Researcher: The target is 5-carboxymethyl-2-hydroxymuconate Delta-isomerase from Burkholderiaceae: MPHLIFEATPVIRRVIDFPQLAKAIHQGLASAGHALLGDLKSRLYDADAFLAGDDPSGQFIVVRLFLTKPRPPLIQRAMGQLIHDAIHEAIAHAGLDGWWQCCVLVIDASGAPYIKTVSQNDGVAREAVA

The starting antibody Fv is: VH: QVQLQESGPGLVKPSQTLSLTCSFSGFSLSTSGVVVGWIRQPSGKGLEWLAHIYSAGYSFYNPSLKSRLTISKDTSKNQVSLKITSVTAADTAVYFCARRKHGISASDSWGQGTLVTVSS VL: DIQMTQSTSSLSASVGDRVTITCRASQSISDYLNWYQQKPGKAVKLLIYWGKKLHSGVPSRFSGSGSGTDYTLTISSLQQEDFATYFCQQESFFYSTFGQGTKLEIK

Folding the sequences together gives this model.
């Protein structure tokens, strides 16, 4: 249900172990009671071209967290902060030199239509129960 | 200077709740990314991690003890507290609090520890 | 859960010796490995974090090495003040596990 979209500039993309990072974030969010583990979906995109202000060497990663069910504002902030802290730890652990930035944008999409299907092994697609 | 100080009851009877307080100075839990945790050491044994609390308010616990532990913070008092319910002799230990520096995975400042004995 | 094993519980050495202390993880921990020093009557002290990074104020005779599941703390020339108990710790993201400790004693 929550969707995490990671967009990373090349140097950050190369130093992050994304499977490890995504697993840690999913486990952390689920353990804190903010999402069901099976509902979390994460993907990583490369930034093909990038610019941070006027610094062509500046690196950054932006995460958009889309929430499809309503949550109190304090919970939304806690989820964003957890994601931020995990990413920051991963980049700091890699020892990245120079200027870099980690940003998390929490997007409450609970007022928008959300259509989801879960496939079954019997060959019949069924609409997922929300 | 970063300093942490544990305080506790010294002696607790079995089945009671153990309450510990970490008072600290030289940093604040209003700062993003700060973590305070609790670690214990039974006599003659190794260190056991109990819990962390983050400045943002989320907390994590040692899975084997999670049902008995509650960590909380009071940012305005520069305090973090730990409660352990239904104590037994196995909970007799020196209890430490420690700060984890923002952006790293290490406890870089520790208190001196406080001994708690569980005895009838 | 990740298990951390320090197979040597006690080690005897003399001042000036090169000492190595080992730590093994039950699975790869990607250098999320810390080393601590504990002396009676003193606060626990961080020595090494992320496998090999020397913490501020720690003497350069201490170093960390290893990767994956196998990690080593080295003291290049043992000093009198280095007789203590040493713990490894896995700590990544949200959870933590300590090794059992290795006591370094005077020979």
């Amino acid at each position: 249900m929550p969707h995490l979209i990671f967009e990373a500039t090349p140097v950050i993309r190369r130093v992050i172990d994304f499977p490890q990072l995504a697993k840690a974030i999913h486990q952390g969010l689920a353990s804190a009671g903010h999402a069901l583990l099976g509902d979390l979906k994460s993907r990583l995109y490369d930034a093909d071209a990038f610019l941070a202000g006027d610094d062509p060497s500046g690196q950054f990663i932006v995460v958009r967290l889309f929430l499809t069910k309503p949550r109190p504002p304090l919970i939304q902030r806690a989820m964003g902060q957890l994601i931020h802290d995990a990413i920051h730890e991963a980049i700091a652990h890699a020892g990245l030199d120079g200027w870099w930035q980690c940003c998390v944008l929490v997007i409450d999409a609970s007022g928008a239509p959300y259509i989801k299907t879960v496939s079954q092994n019997d060959g019949v697609a069924r609409e997922a129960v929300a | 200077q970063v300093q942490l100080q544990e305080s506790g009851p010294g002696l607790v009877k079995p089945s009671q709740t153990l309450s510990l307080t970490c008072s600290f100075s030289g940093f604040s839990l209003s700062t993003s990314g700060v973590v305070v945790g609790w670690i214990r050491q039974p006599s003659g044994k190794g260190l056991e991690w109990l819990a962390h609390i983050y400045s943002a308010g989320y907390s994590f616990y040692n899975p084997s003890l999670k049902s008995r532990l509650t960590i909380s913070k009071d940012t305005s008092k520069n305090q973090v507290s730990l409660k352990i319910t239904s104590v037994t002799a196995a909970d007799t230990a020196v209890y430490f609090c420690a700060r984890r520096k923002h952006g790293i995975s290490a406890s870089d400042s520790w208190g001196q520890g406080t001994l708690v004995t569980v005895s009838s | 859960d990740i298990q951390m094993t320090q197979s040597t519980s006690s080690l005897s050495a003399s001042v000036g010796d090169r000492v190595t202390i080992t730590c093994r993880a039950s699975q790869s921990i990607s250098d999320y490995l810390n080393w601590y020093q504990q002396k009676p009557g003193k606060a626990v002290k961080l020595l090494i974090y992320w496998g090999k990074k020397l913490h501020s104020g720690v003497p350069s005779r201490f170093s960390g090495s290893g990767s994956g599941t196998d990690y080593t703390l080295t003291i290049s020339s043992l000093q009198q003040e280095d007789f203590a108990t040493y713990f490894c710790q896995q700590e990544s993201f949200f959870y933590s596990t300590f090794g059992q400790g290795t006591k370094l004693e005077i020979k």

Modeller: Every structure and binding effect we discuss is computed, not measured.

Researcher: Numbering sequentially along each chain, the first round is heavy Phe60→Thr in CDR-H2, where the ring rests against target Gly28 and Ser31. What happens?

Modeller: The swap is expected to help, and this variant becomes the parent, the design we build on. Thr60 only grazes target Ser31, heavy Lys66 now meets that serine, and heavy Ser32 loses its hydrogen bond to target Gln81. A smaller side chain may let the antibody settle better against this helix.

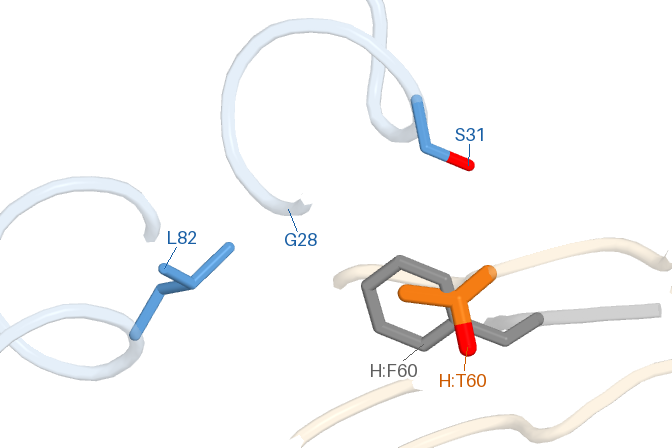
Heavy Phe60→Thr near target Gly28, Ser31 and Leu82, with the old side chain gray, the new one orange and target residues blue. Dashes in these pictures mark polar contacts in a single prediction; a bond that most other predictions lack is treated as absent in the text.

Researcher: Heavy Ala56, in the same loop, leans on target Gln81. What about Ala56→Gly?

Modeller: Predicted affinity is higher, so glycine is kept. It brushes target Ala78 and Gln81, while heavy Tyr58 gains packing against target Asp85. Losing the methyl probably gives the loop room or flexibility to fit.

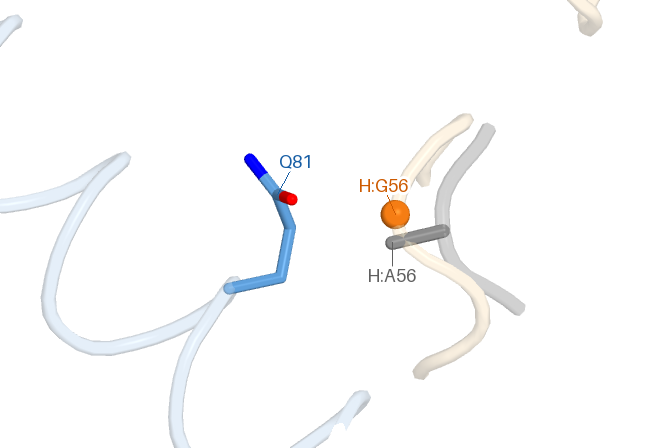
Heavy Ala56→Gly beside target Gln81.

Researcher: Light Ser30 in CDR-L1 hydrogen-bonds to target Gln20 and, through its backbone, to target His93. How does Ser30→Leu fare?

Modeller: It is expected to hurt badly, and the parent stands. No reliable bound arrangement emerges, so I can only suggest that leucine's branched shape fits this polar spot poorly.

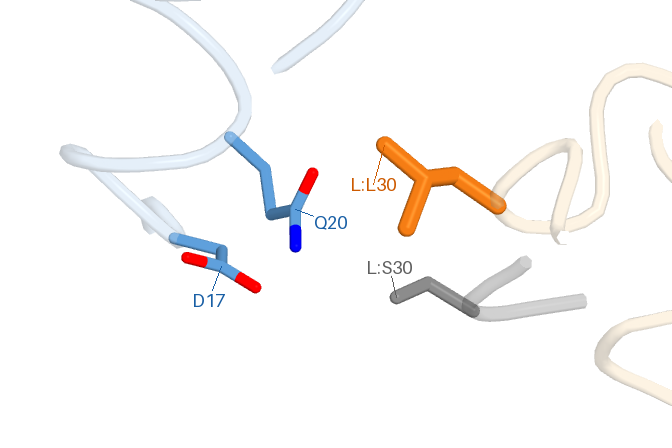
Light Ser30→Leu with target Asp17 and Gln20.

Researcher: Next come heavy His102→Gln and light Tyr32→Asn together. The histidine, in CDR-H3, touches target His88, and the CDR-L1 tyrosine lies against target Glu89 and His93.

Modeller: Predicted affinity is far lower, and neither swap is kept. The complex is too uncertain to describe. Trading two rings for amides may remove useful packing, but this round cannot separate their effects.

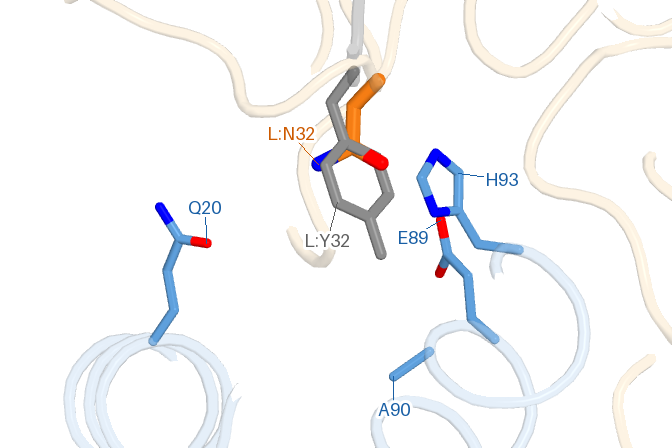
Light Tyr32→Asn among target Gln20, Glu89, Ala90 and His93.

Researcher: And light Tyr95→Ala? In the parent, this CDR-L3 tyrosine rests on target Gln27 and hydrogen-bonds to its backbone.

Modeller: That is expected to hurt a great deal, so tyrosine stays. The variant cannot be placed with confidence. Alanine has neither the reach nor the hydroxyl for those contacts, which plausibly explains the loss.

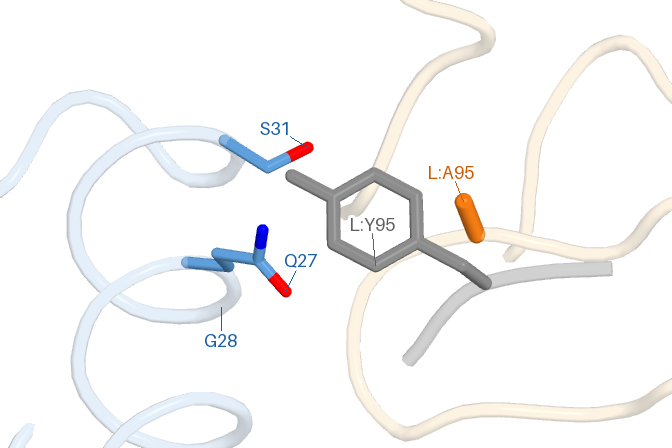
Light Tyr95→Ala, laid onto the parent's pose, with target Gln27, Gly28 and Ser31.

Researcher: Heavy Ser59 in CDR-H2 makes only glancing contact with target Ser31 and Ala32. What does Ser59→Ile do?

Modeller: It leaves predicted affinity much lower, and we keep serine. There is no trustworthy pose, and the faint original contacts don't explain the result. A bulky, beta-branched residue might distort the loop.

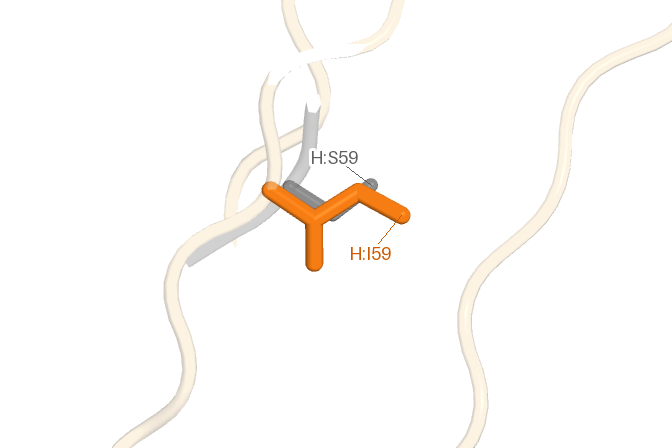
Heavy Ser59→Ile, with no target residue near enough to draw.

Researcher: Now heavy Gly57→Asp with heavy His102→Tyr. The CDR-H2 glycine just reaches target Ala78, and the histidine sits against target His88.

Modeller: Together they are expected to help, and both enter the parent. Asp57 still only skims target Ala78. Tyr102 lies against target Asp85 and Glu89, while light Tyr32 loses its packing on that glutamate. The larger ring may cover this helix better, though neither swap can be credited alone.

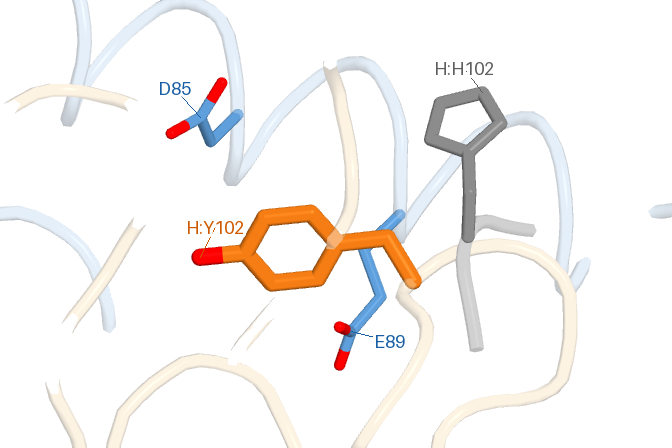
Heavy His102→Tyr, with the old binder laid onto the new pose, beside target Asp85 and Glu89.

Researcher: Heavy Thr60 now nestles against target Ser31. What if it goes back, Thr60→Phe?

Modeller: Predicted affinity is far lower, so threonine remains. The binding arrangement becomes uncertain. As in the first round, the likely reading is that the ring is too bulky here.

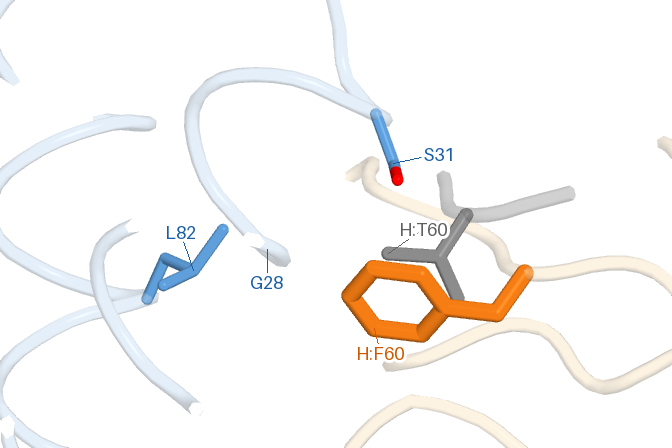
Heavy Thr60→Phe near target Gly28, Ser31 and Leu82.

Researcher: Its neighbour, heavy Tyr61, uses its backbone to hydrogen-bond to target Ser31. How about Tyr61→Thr?

Modeller: This swap is expected to hurt and is dropped. The backbone bond survives, and heavy Tyr102 even gains contact with target His88, so the contacts offer no explanation. Perhaps the ring at heavy 61 supports the antibody's own structure.

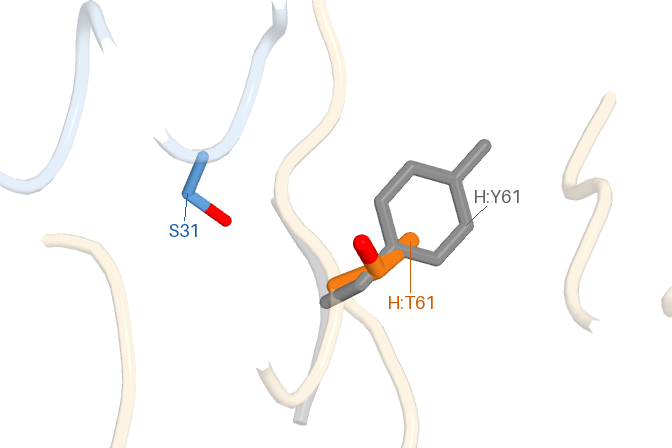
Heavy Tyr61→Thr beside target Ser31.

Researcher: Suppose heavy Thr60→Phe comes with heavy Tyr102→Phe. The threonine touches target Ser31, and the tyrosine target Asp85 and Glu89.

Modeller: For that pair, predicted affinity is much lower, and the parent is unchanged. No dependable complex is predicted. Phe60 alone already carries a large penalty, so we learn little about the hydroxyl of Tyr102.

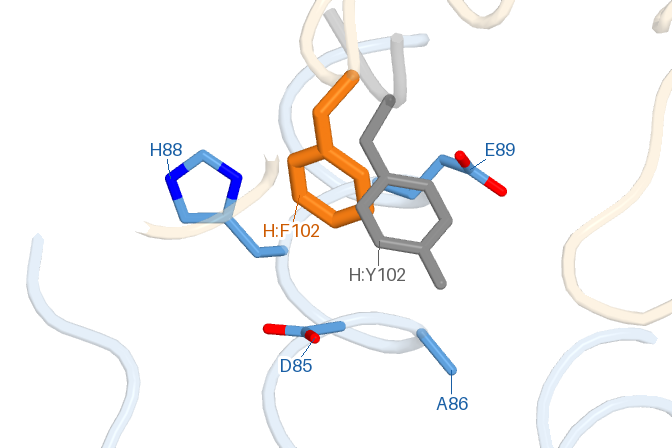
Heavy Tyr102→Phe with target Asp85, Ala86, His88 and Glu89.

Researcher: Heavy Tyr58 in CDR-H2 lies across target Gln81, Leu82 and Asp85, and hydrogen-bonds to that aspartate. What follows from Tyr58→Asn?

Modeller: It is expected to hurt severely, so tyrosine is retained. Asn58 hydrogen-bonds to target His34 and the backbone of target Ala78, and touches target Ala78 and Leu82. Light Gln27, Ile29 and Ser30 gain hydrogen bonds to target Lys23, Gln20 and Asp17, respectively. However, heavy Thr60 loses its packing on target Ser31, and light Phe93 loses both its packing on target Gln20 and its backbone bond to target Glu89. The antibody seems to shift, with the new polar contacts failing to replace the ring's fit.

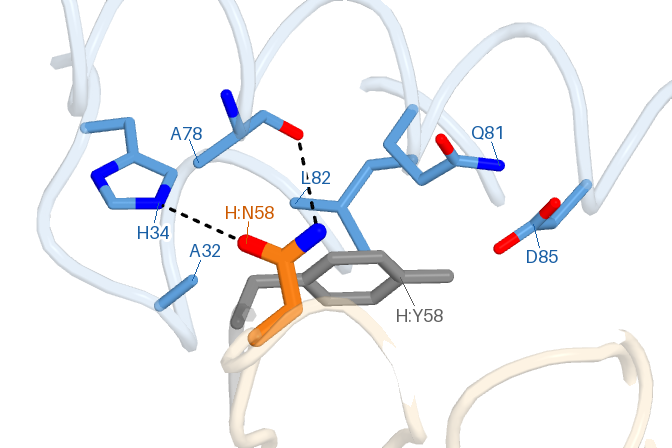
Heavy Tyr58→Asn among target Ala32, His34, Ala78, Gln81, Leu82 and Asp85.

Researcher: What about heavy Ser105→Leu plus light Ser92→Leu? The first serine, in CDR-H3, hydrogen-bonds to target Glu89, which the second, in CDR-L3, scarcely contacts.

Modeller: Predicted affinity is lower, and both serines stay. Heavy Leu105 rests on target Glu89 and light Leu92 on target Gln20. Heavy Tyr102 trades packing on target Asp85 for packing and a hydrogen bond with target His88. Light Phe93 again loses its contact with target Gln20 and its backbone bond to target Glu89. Depriving that charged glutamate of polar partners is probably costly, though the swaps aren't separated.

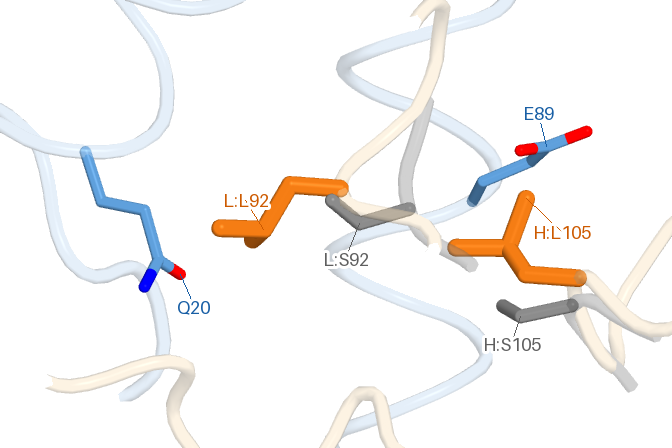
Heavy Ser105→Leu and light Ser92→Leu with target Gln20 and Glu89.

Researcher: Back at light Ser30, with its bonds to target Gln20 and His93, what does Ser30→Met give?

Modeller: Predicted affinity is about the same, so the parent keeps serine. Methionine preserves the backbone bond to target His93 and replaces the side-chain bond with packing on target Asp17 and Gln20. The hydroxyl thus looks dispensable, and leucine's trouble is more likely shape than size, since methionine is flexible and unbranched.

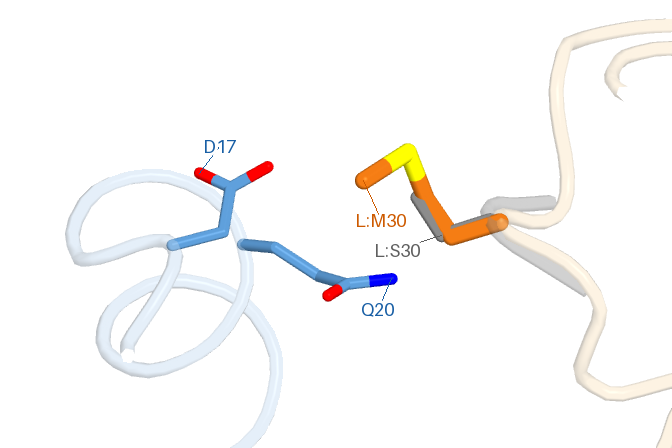
Light Ser30→Met with target Asp17 and Gln20.

Researcher: And heavy Tyr102→Asp, where the ring covers target Asp85 and Glu89?

Modeller: Aspartate is expected to hurt greatly and is not adopted. Its contacts can't be read reliably, but it removes the ring and would put a negative charge near two acidic side chains, so repulsion is a reasonable inference.

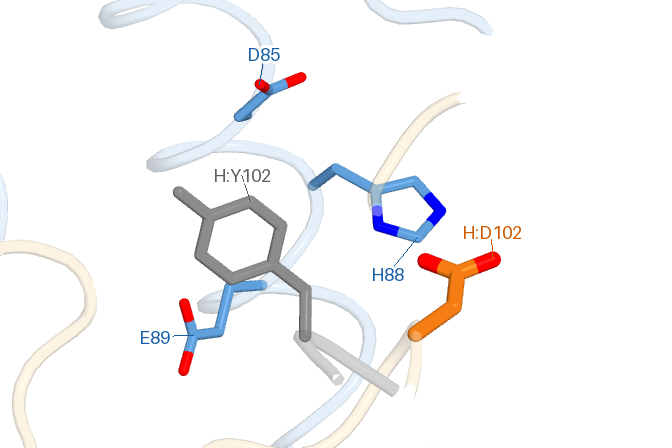
Heavy Tyr102→Asp near target Asp85, His88 and Glu89.

Researcher: Heavy Gly56 lightly brushes target Ala78 and Gln81. What happens with Gly56→Ala?

Modeller: Predicted affinity is far lower, so glycine stays. Alanine leans on target Gln81 again, which hardly explains so large a drop. Both rounds at this position suggest the loop needs glycine's small size or backbone freedom.

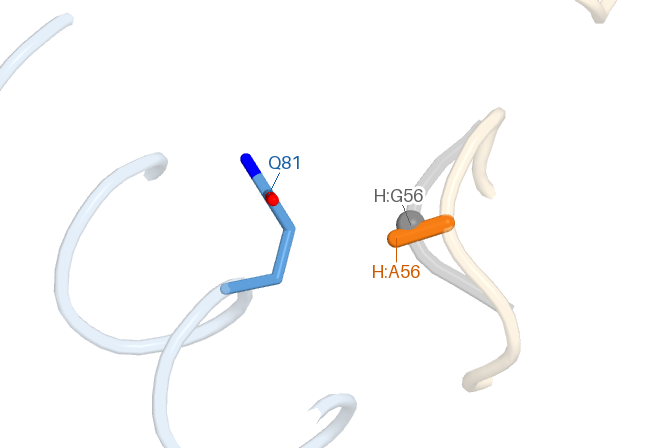
Heavy Gly56→Ala beside target Gln81.

Researcher: Which design ranks highest overall?

Modeller: The one carrying heavy Phe60→Thr, Ala56→Gly, Gly57→Asp and His102→Tyr. Its predicted affinity is far higher than the starting design's, with moderate confidence in the modelled interface. Its sequence is: VH: QVQLQESGPGLVKPSQTLSLTCSFSGFSLSTSGVVVGWIRQPSGKGLEWLAHIYSGDYSTYNPSLKSRLTISKDTSKNQVSLKITSVTAADTAVYFCARRKYGISASDSWGQGTLVTVSS VL: DIQMTQSTSSLSASVGDRVTITCRASQSISDYLNWYQQKPGKAVKLLIYWGKKLHSGVPSRFSGSGSGTDYTLTISSLQQEDFATYFCQQESFFYSTFGQGTKLEIK

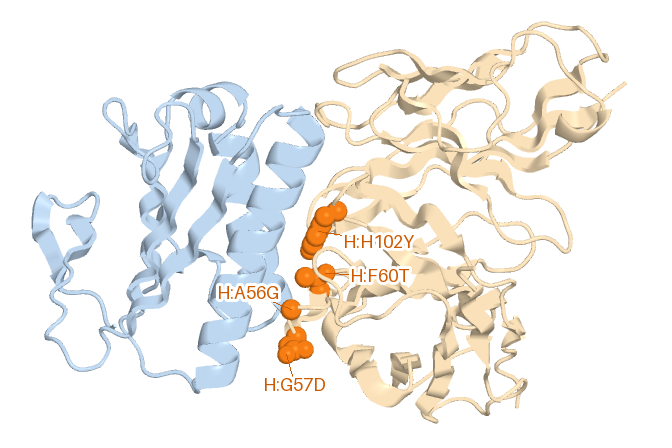
The whole final complex, with the target pale blue, the binder pale orange and side chains that differ from the start as orange spheres.

Researcher: So what does this target want from a binder?

Modeller: The predictions favor aromatic rings laid along its helices. Heavy Tyr58 covers target Gln81, Leu82 and Asp85, and heavy Tyr102, introduced alongside heavy Asp57, covers target Asp85 and Glu89. Light Tyr32 and Trp50 meet target His93, while light Phe93 and Phe94 bridge the helices around target Ala24 and Ala86, although none of these four is varied alone. Target Glu89 appears to want polar partners, including a salt bridge from heavy Arg100 and a hydrogen bond from heavy Ser105.

They also favor small residues in parts of CDR-H2: glycine at heavy 56, serine at 59 and threonine at 60, with the heavy Tyr61 backbone and heavy Lys66 holding target Ser31. Light 30 accepts serine or methionine. They disfavor extra bulk at those small heavy positions, leucine at light 30, aspartate at heavy 102, and trading the tyrosines at heavy 58, heavy 61 or light 95 for small side chains.